# Side-chain changes in a minibinder against a GyrI-like protein

A glutamate sits on a strand among aromatic side chains, offering a polar partner in largely hydrophobic surroundings. It belongs to the target, a GyrI-like domain-containing protein from Alphaproteobacteria.

Target sequence: MQIKDIPAMWVLAVRRRLRIPDIAPATAELSPLIERQIEEAGMEAAGPWLFISRGLPGDASTAFDWEICRPVVRPQDYRGAVALGRLPPVTVASREHEGALSTLFSEGYAPLIREVEASGRALSGESREVYHAWNGPEAATNRVEIQFCLRR

Starting 92-residue binder: MKIRVTIDGKTEEVDLDQGFELDEPLDVDDLEDFALEFFKDEDGEPYYEVSFRAKGKTYEFVFPGPEDPNNPGYVHMIFPFLLLIFRRRRRR

Folding the sequences together gives this model.
């Protein structure tokens, strides 16, 4: 587990209040939309795909706040349909996992959950996945970072 | 979305749009033999299979997979679902 201070960043993002089964179709709709907006506006991507969940519920049919973000270099003049926003700085407890999807939970999420619990640190209720490298579900070259945001 | 849930050999189809939760959440400390696998069926349709043991029970969840496996956001859904399964409900 690594405790990190994440700086503020500019993002193109879409926020949705959705349920767990809605995530897949929302991502399929929204990731190409964001990519096209970046291309059409002549923007420069400044970082990897970032997925944010706030207030994950105890039931699959209960809605929560979800956000799909692509970090960008701040444009001087932007008026596209996808919102340009600024994510504030945040402190996270994090683990980076390199490997195929098959081991991400057992070697990434589960150890991080145990380490955060053992640390006694308070979580804000916001979690993030950062897709530093994604080459399909079976690729050993994938790099996904799990971030649990800390209170403060 | 409809998923297939098998607990100790008993299989049922669950519509996640209608809700799903275990009678009690599981603890990651009780997690054993975890596997998450990506497959394609005979028609080429992708699916994901999650399996593990916890507290003497065997669990299996089968999810439909993405049309485009190169889109990383599709796999993102599975982890919120797993966090729901392994979430503690009691506080103090």
């Amino acid at each position: 587990m690594q405790i990190k201070d994440i700086p503020a960043m500019w993002v193109l993002a879409v926020r949705r209040r959705l349920r767990i089964p809605d995530i897949a179709p929302a991502t399929a709709e929204l990731s190409p939309l964001i990519e096209r907006q970046i291309e059409e506006a002549g923007m420069e991507a400044a970082g990897p795909w970032l997925f944010i969940s706030r207030g994950l519920p105890g039931d699959a049919s209960t809605a929560f706040d979800w956000e799909i973000c692509r970090p960008v270099v701040r444009p001087q003049d932007y008026r596209g349909a996808v919102a340009l926003g600024r994510l504030p700085p945040v402190t996270v407890a994090s683990r980076e996992h390199e490997g195929a999807l098959s081991t991400l939970f057992s070697e990434g999420y589960a150890p991080l959950i145990r380490e955060v619990e053992a640390s006694g640190r308070a979580l804000s209720g916001e979690s993030r996945e950062v897709y530093h490298a994604w080459n399909g579900p079976e690729a050993a070259t994938n790099r996904v970072e799990i971030q649990f945001c800390l209170r403060r | 979305m409809k998923i297939r849930v098998t607990i100790d050999g008993k299989t049922e189809e669950v519509d996640l749009d209608q809700g799903f939760e275990l009678d009690e959440p599981l603890d990651v400390d009780d997690l054993e033999d975890f596997a998450l696998e990506f497959f394609k069926d005979e028609d080429g349709e992708p699916y994901y299979e999650v399996s593990f043991r916890a507290k003497g029970k065997t669990y299996e969840f089968v999810f439909p997979g993405p049309e485009d496996p190169n889109n990383p956001g599709y796999v993102h859904m599975i982890f919120p679902f797993l966090l729901l399964i392994f979430r503690r409900r009691r506080r103090r």

All structures and outcomes here come from computational prediction, not laboratory measurement. Each mutant of the binder is compared with the parent sequence, the best design so far, and its changes carry forward only when it becomes the new parent.

## Isoleucine in place of Leu36

Leu36, on a binder strand, touches target Leu101. What does isoleucine do here?

Result: Predicted affinity is about the same. Isoleucine keeps the contact, suggesting that either shape fits.

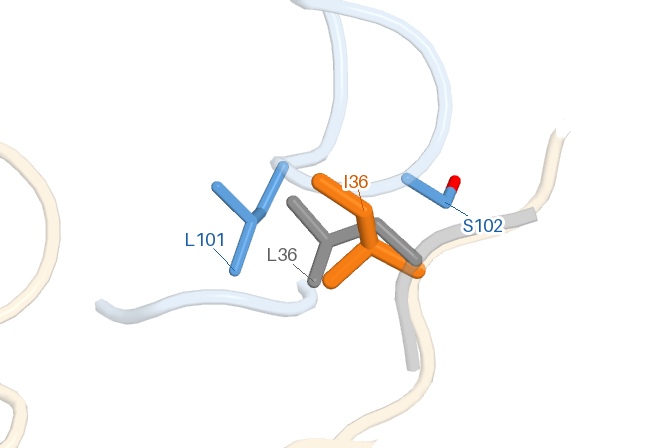
Isoleucine (orange) in place of Leu36 (gray), with target Leu101 and Ser102 (blue). Only one of the repeated predictions is pictured each time, with dashes for its possible hydrogen bonds; the text counts only contacts that most of the models share.

## Serine in place of Asp29, glycine in place of Met77

Loop residue Asp29 forms a salt bridge with target Arg114, while helical Met77 meets target Ile20 and Ile23. How do serine and glycine, respectively, fare?

Result: The mutant scores level with the parent sequence. The salt bridge and most of the packing at 77 disappear, so neither seems essential.

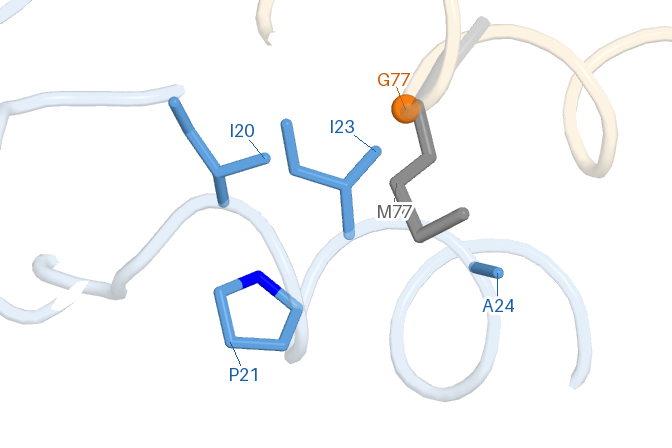
Glycine in place of Met77, with target Ile20 and Ile23.

## Methionine in place of Phe79

Phe79, in the binder helix, lies against target Leu101, Leu104, Phe105 and Tyr109. What happens with methionine?

Result: Predicted affinity is higher, and this becomes the parent sequence. Met79 trades target Leu101 for Glu129, the strand glutamate, and keeps the other contacts. A flexible chain may fit this pocket better than a rigid ring.

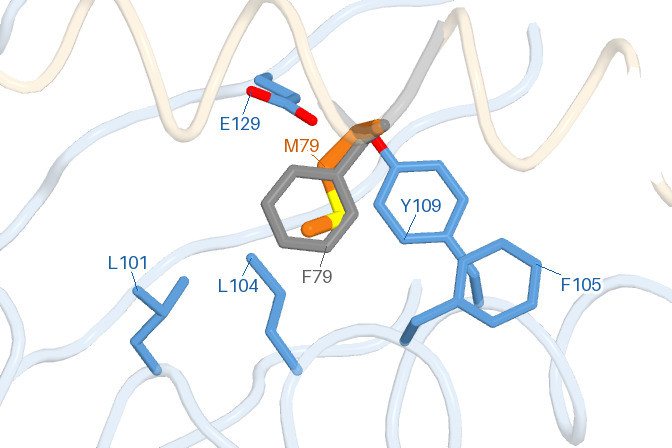
Methionine in place of Phe79, with target Leu104, Phe105, Tyr109 and Glu129.

## Histidine in place of Gly19, isoleucine in place of Leu36

Loop residue Gly19 grazes target Asp59 and Ser61, and Leu36 touches target Leu101. What follows from histidine at 19 and isoleucine at 36?

Result: The predicted effect is neutral. Ile36 keeps its contact, and His19 hydrogen-bonds to target Asp59, perhaps merely replacing bonds to water.

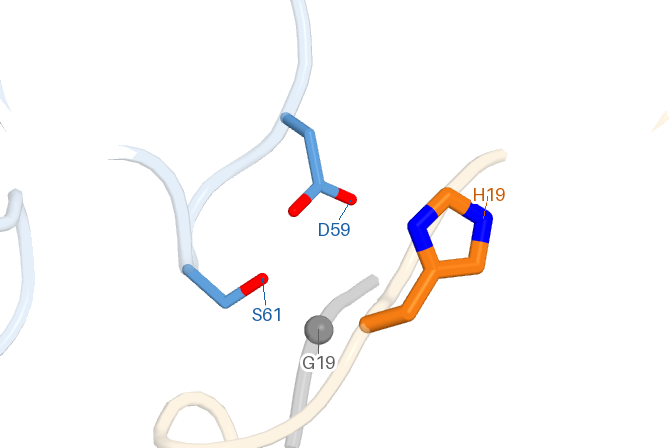
Histidine in place of Gly19, with target Asp59 and Ser61.

## Serine in place of Leu31

From a binder loop, Leu31 rests on target Phe105 and Ser106. How does serine compare?

Result: This mutant is expected to be a weaker binder. The serine makes no lasting contact, and binder Val28 loses target Ile113. A small polar group probably cannot cover this hydrophobic helix surface.

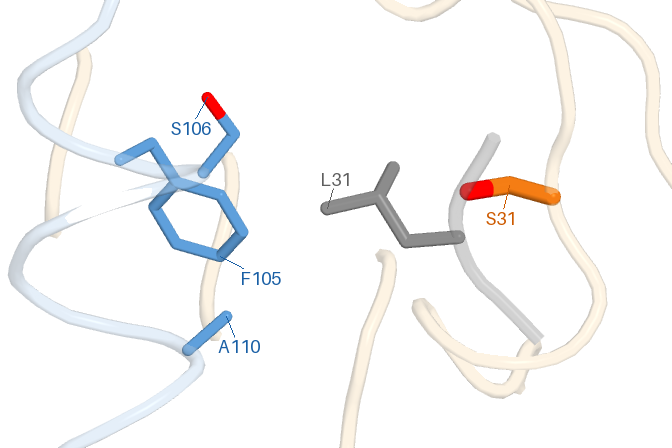
Serine in place of Leu31, with target Phe105, Ser106 and Ala110.

## Glutamate in place of Leu84

Late in the binder helix, Leu84 contacts target Ile20, Gly58, Asp59 and Ala60. What does glutamate bring?

Result: Predicted affinity is lower. Glu84 hydrogen-bonds to the backbone of target Asp59 and Ala60 but leaves Ile20. Lost hydrophobic contact and a negative charge near an aspartate likely outweigh those bonds.

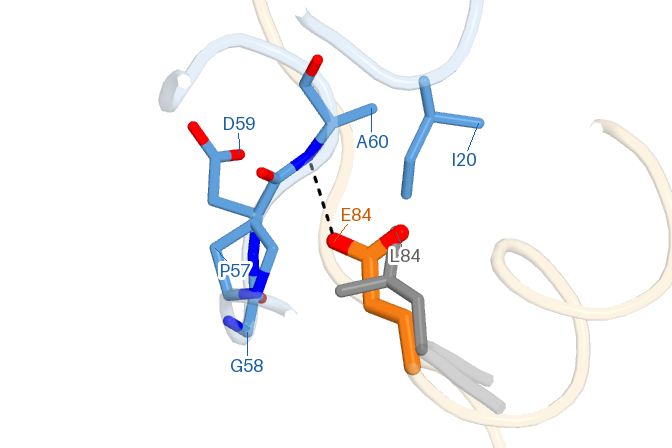
Glutamate in place of Leu84, with target Ile20, Asp59 and Ala60.

## Asparagine in place of Phe20, arginine in place of Phe86

Loop residue Phe20 makes a backbone hydrogen bond to target Asp59, and helical Phe86 leans on target Phe105. What if they become asparagine and arginine?

Result: The mutant scores far below the parent sequence. It cannot be placed reliably on the target, so contacts offer no explanation. Either ring may support the interface or the binder's own fold.

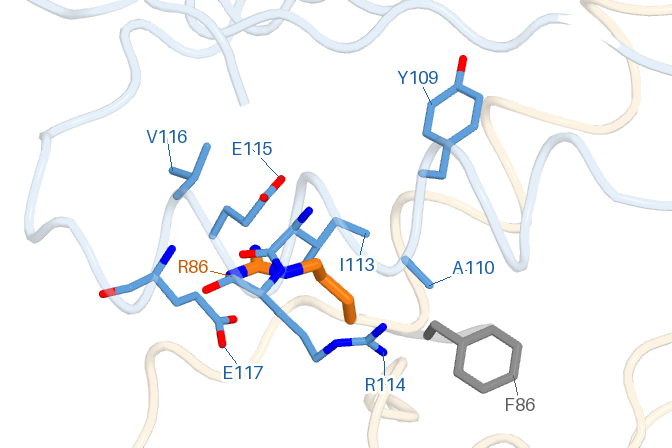
Arginine in place of Phe86, overlaid on the parent's pose, with target Tyr109, Ile113, Arg114 and Glu117.

## Arginine in place of Pro72, tyrosine in place of Met79

Early in the helix, Pro72 meets target Tyr131 and Trp134, while Met79 touches target Leu104, Phe105, Tyr109 and Glu129. How do arginine at 72 and tyrosine at 79 perform?

Result: The predicted effect is strongly negative. Arg72 adds target Trp49, and Tyr79 trades target Glu129 for Leu101. Burying a charge or crowding the pocket could be responsible, but the changes are not separated.

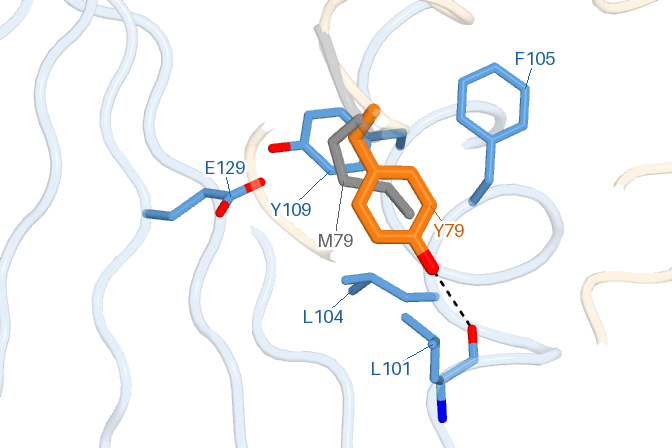
Tyrosine in place of Met79, with target Leu101, Phe105, Tyr109 and Glu129.

## Alanine in place of Val75

Helical Val75 touches target Leu101 and Trp134. Does alanine make a difference?

Result: Predicted affinity hardly moves. Alanine reaches both partners, so valine's extra bulk appears unnecessary.

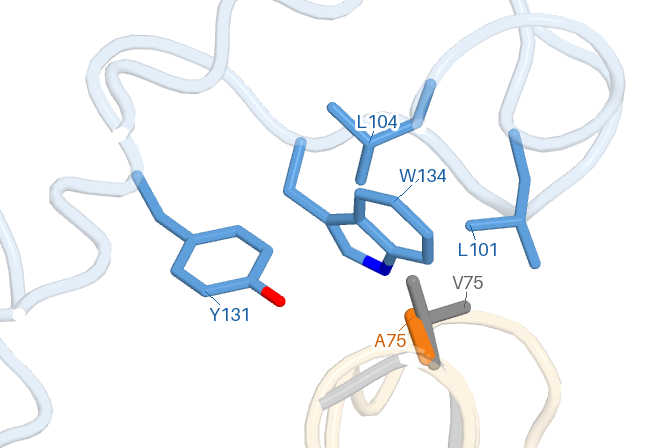
Alanine in place of Val75, with target Leu101 and Trp134.

## Methionine in place of Phe34, glutamine in place of Pro80

Loop residue Phe34 covers target Phe105 and Ser106, and helical Pro80 meets target Ile20, Ile23 and Leu56. What comes of methionine at 34 and glutamine at 80?

Result: The mutant scores above the parent sequence and replaces it. Met34 keeps target Phe105, while Gln80 keeps target Ile23 and hydrogen-bonds to target Ser53. That bond, or relieving the helix of a proline, may help, though neither change is tested alone.

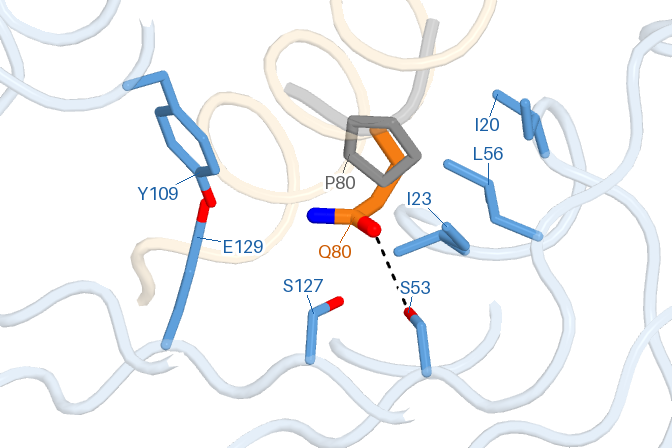
Glutamine in place of Pro80, with target Ile23, Ser53 and Leu56.

## Glutamine in place of Tyr48, glutamate in place of Leu82

Strand residue Tyr48 contacts target Pro137, and helical Leu82 contacts target Phe105. What happens with glutamine and glutamate, respectively?

Result: Expected binding is similar. Gln48 has no stable partner, while Glu82 still touches target Phe105, possibly keeping its charge in water.

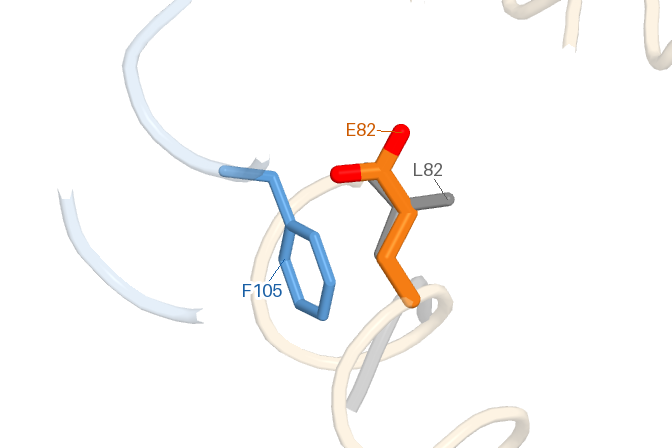
Glutamate in place of Leu82, with target Phe105.

## Leucine in place of Asp17, asparagine in place of His76

Loop residue Asp17 forms a salt bridge and backbone hydrogen bond with target Arg19, near target Asp22. Helical His76 nestles against target Ile23 and Phe51 and hydrogen-bonds to target Trp66 and Glu129. How do leucine at 17 and asparagine at 76 compare?

Result: The mutant roughly matches the parent sequence in predicted affinity. Asn76 preserves both hydrogen bonds. Leu17 lies against target Arg19 and Pro21, and this packing, with less charge repulsion, may offset its lost bonds.

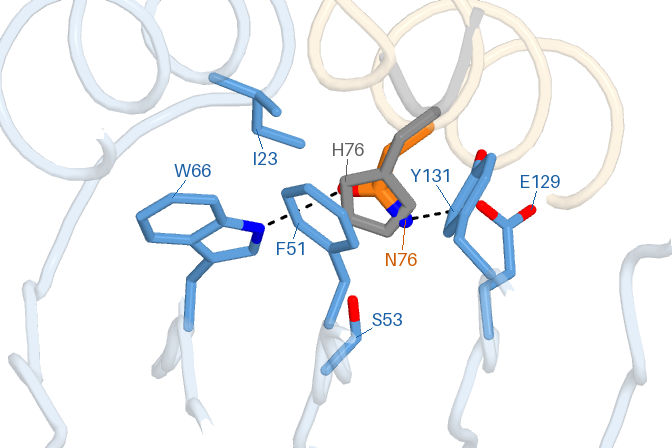
Asparagine in place of His76, with target Phe51, Trp66 and Glu129.

## Leucine in place of Phe20, tryptophan in place of Glu21

In a binder loop, Phe20 bonds through its backbone to target Asp59, and Glu21 holds a like charge nearby. What do leucine at 20 and tryptophan at 21 do?

Result: There is little predicted effect. Neither new residue engages the target consistently, so the lost bond and relieved repulsion may cancel.

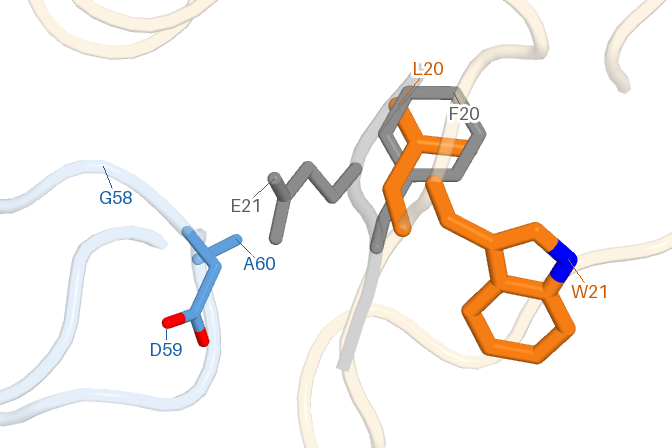
Leucine in place of Phe20 and tryptophan in place of Glu21, with target Gly58, Asp59 and Ala60.

## Isoleucine in place of Leu36, methionine in place of Leu84

Leu36 now touches target Leu101 and shares a backbone hydrogen bond with target Ser102. Leu84 meets target Ile20 and the Gly58 to Ala60 loop. What about isoleucine at 36 with methionine at 84?

Result: This mutant is expected to be a stronger binder and becomes the parent sequence. Both positions keep their partners, while binder Leu83 trades target Phe105 for Phe148. Isoleucine's earlier neutrality hints that methionine's reach matters, but that evidence comes from different parents.

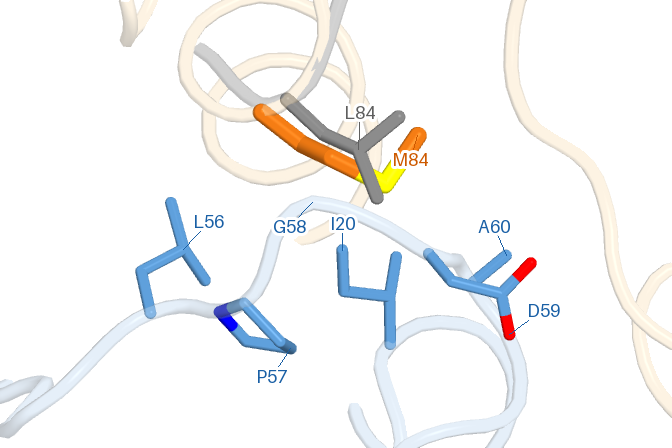
Methionine in place of Leu84, with target Ile20, Gly58, Asp59 and Ala60.

## Histidine in place of Gln18, methionine in place of His76

Loop residue Gln18 brushes target Ser61, and His76 hydrogen-bonds to target Trp66 and Glu129. What follows from histidine at 18 and methionine at 76?

Result: Predicted affinity is essentially unchanged. His18 stays peripheral, and Met76 touches target Ile23, Phe51, Trp66 and Glu129 without hydrogen bonds. Hydrophobic packing may compensate for them.

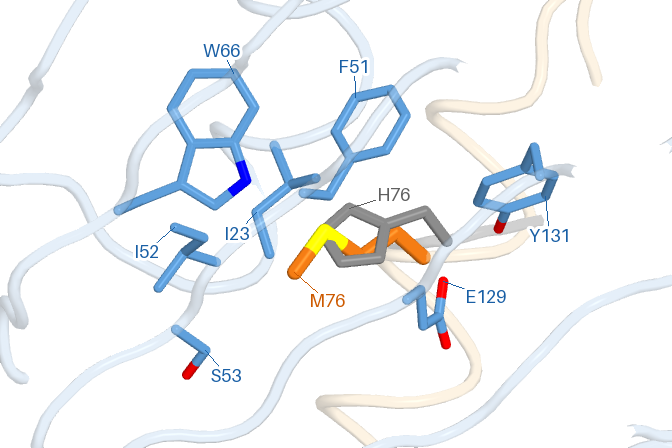
Methionine in place of His76, with target Ile23, Phe51, Trp66 and Glu129.

## Asparagine in place of Asp17

Asp17 pairs its charge with target Arg19, close to target Asp22. How does uncharged asparagine fare?

Result: The mutant scores about even with the parent sequence. Asn17 retains the backbone bond to target Arg19 and adds target Pro21, so the salt bridge seems dispensable.

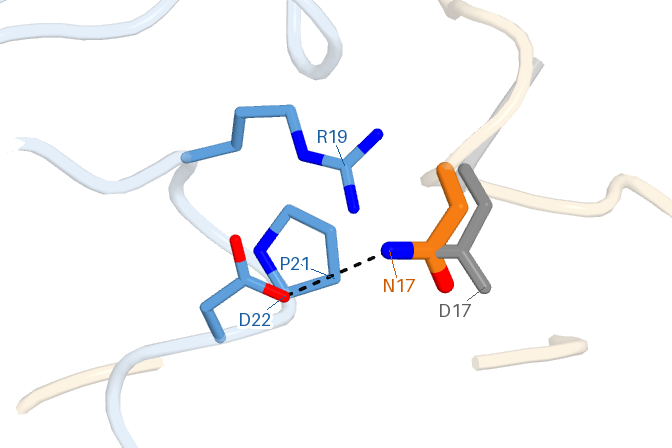
Asparagine in place of Asp17, with target Arg19, Pro21 and Asp22.

## What this target wants

The best design carries methionine in place of Phe34, Phe79 and Leu84, isoleucine in place of Leu36, and glutamine in place of Pro80. Its predicted affinity is far higher than the starting design's, and its interface is modelled with confidence.

Final sequence: MKIRVTIDGKTEEVDLDQGFELDEPLDVDDLEDMAIEFFKDEDGEPYYEVSFRAKGKTYEFVFPGPEDPNNPGYVHMIMQFLLMIFRRRRRR

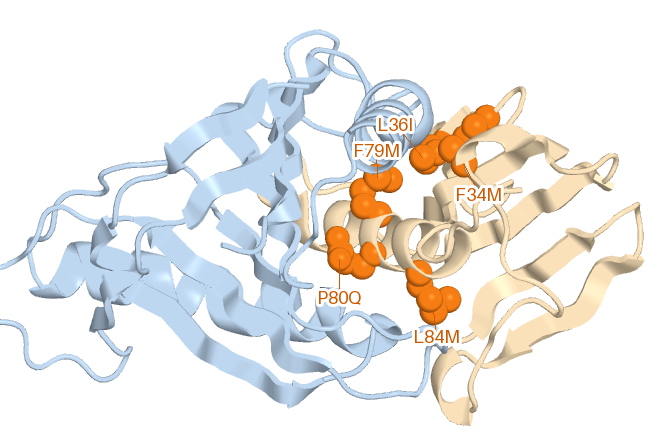
The final complex, with the target pale blue, the binder pale orange and the changed side chains as orange spheres.

The predictions favor a largely hydrophobic binder helix, flanked by loops. Methionine suits position 79, beside target Phe105 and Tyr109. Position 84 favors a nonpolar chain that reaches target Ile20, and position 31 a leucine over target Phe105. Glutamine at 80, bonded to target Ser53, is favored in combination with methionine at 34. Position 76, facing target Glu129, appears to accept either hydrogen bonding or hydrophobic packing, and the loop salt bridges seem optional.

The predictions disfavor serine at 31 and glutamate at 84. Most strongly, they argue against pairing asparagine at 20 with arginine at 86, or arginine at 72 with tyrosine at 79.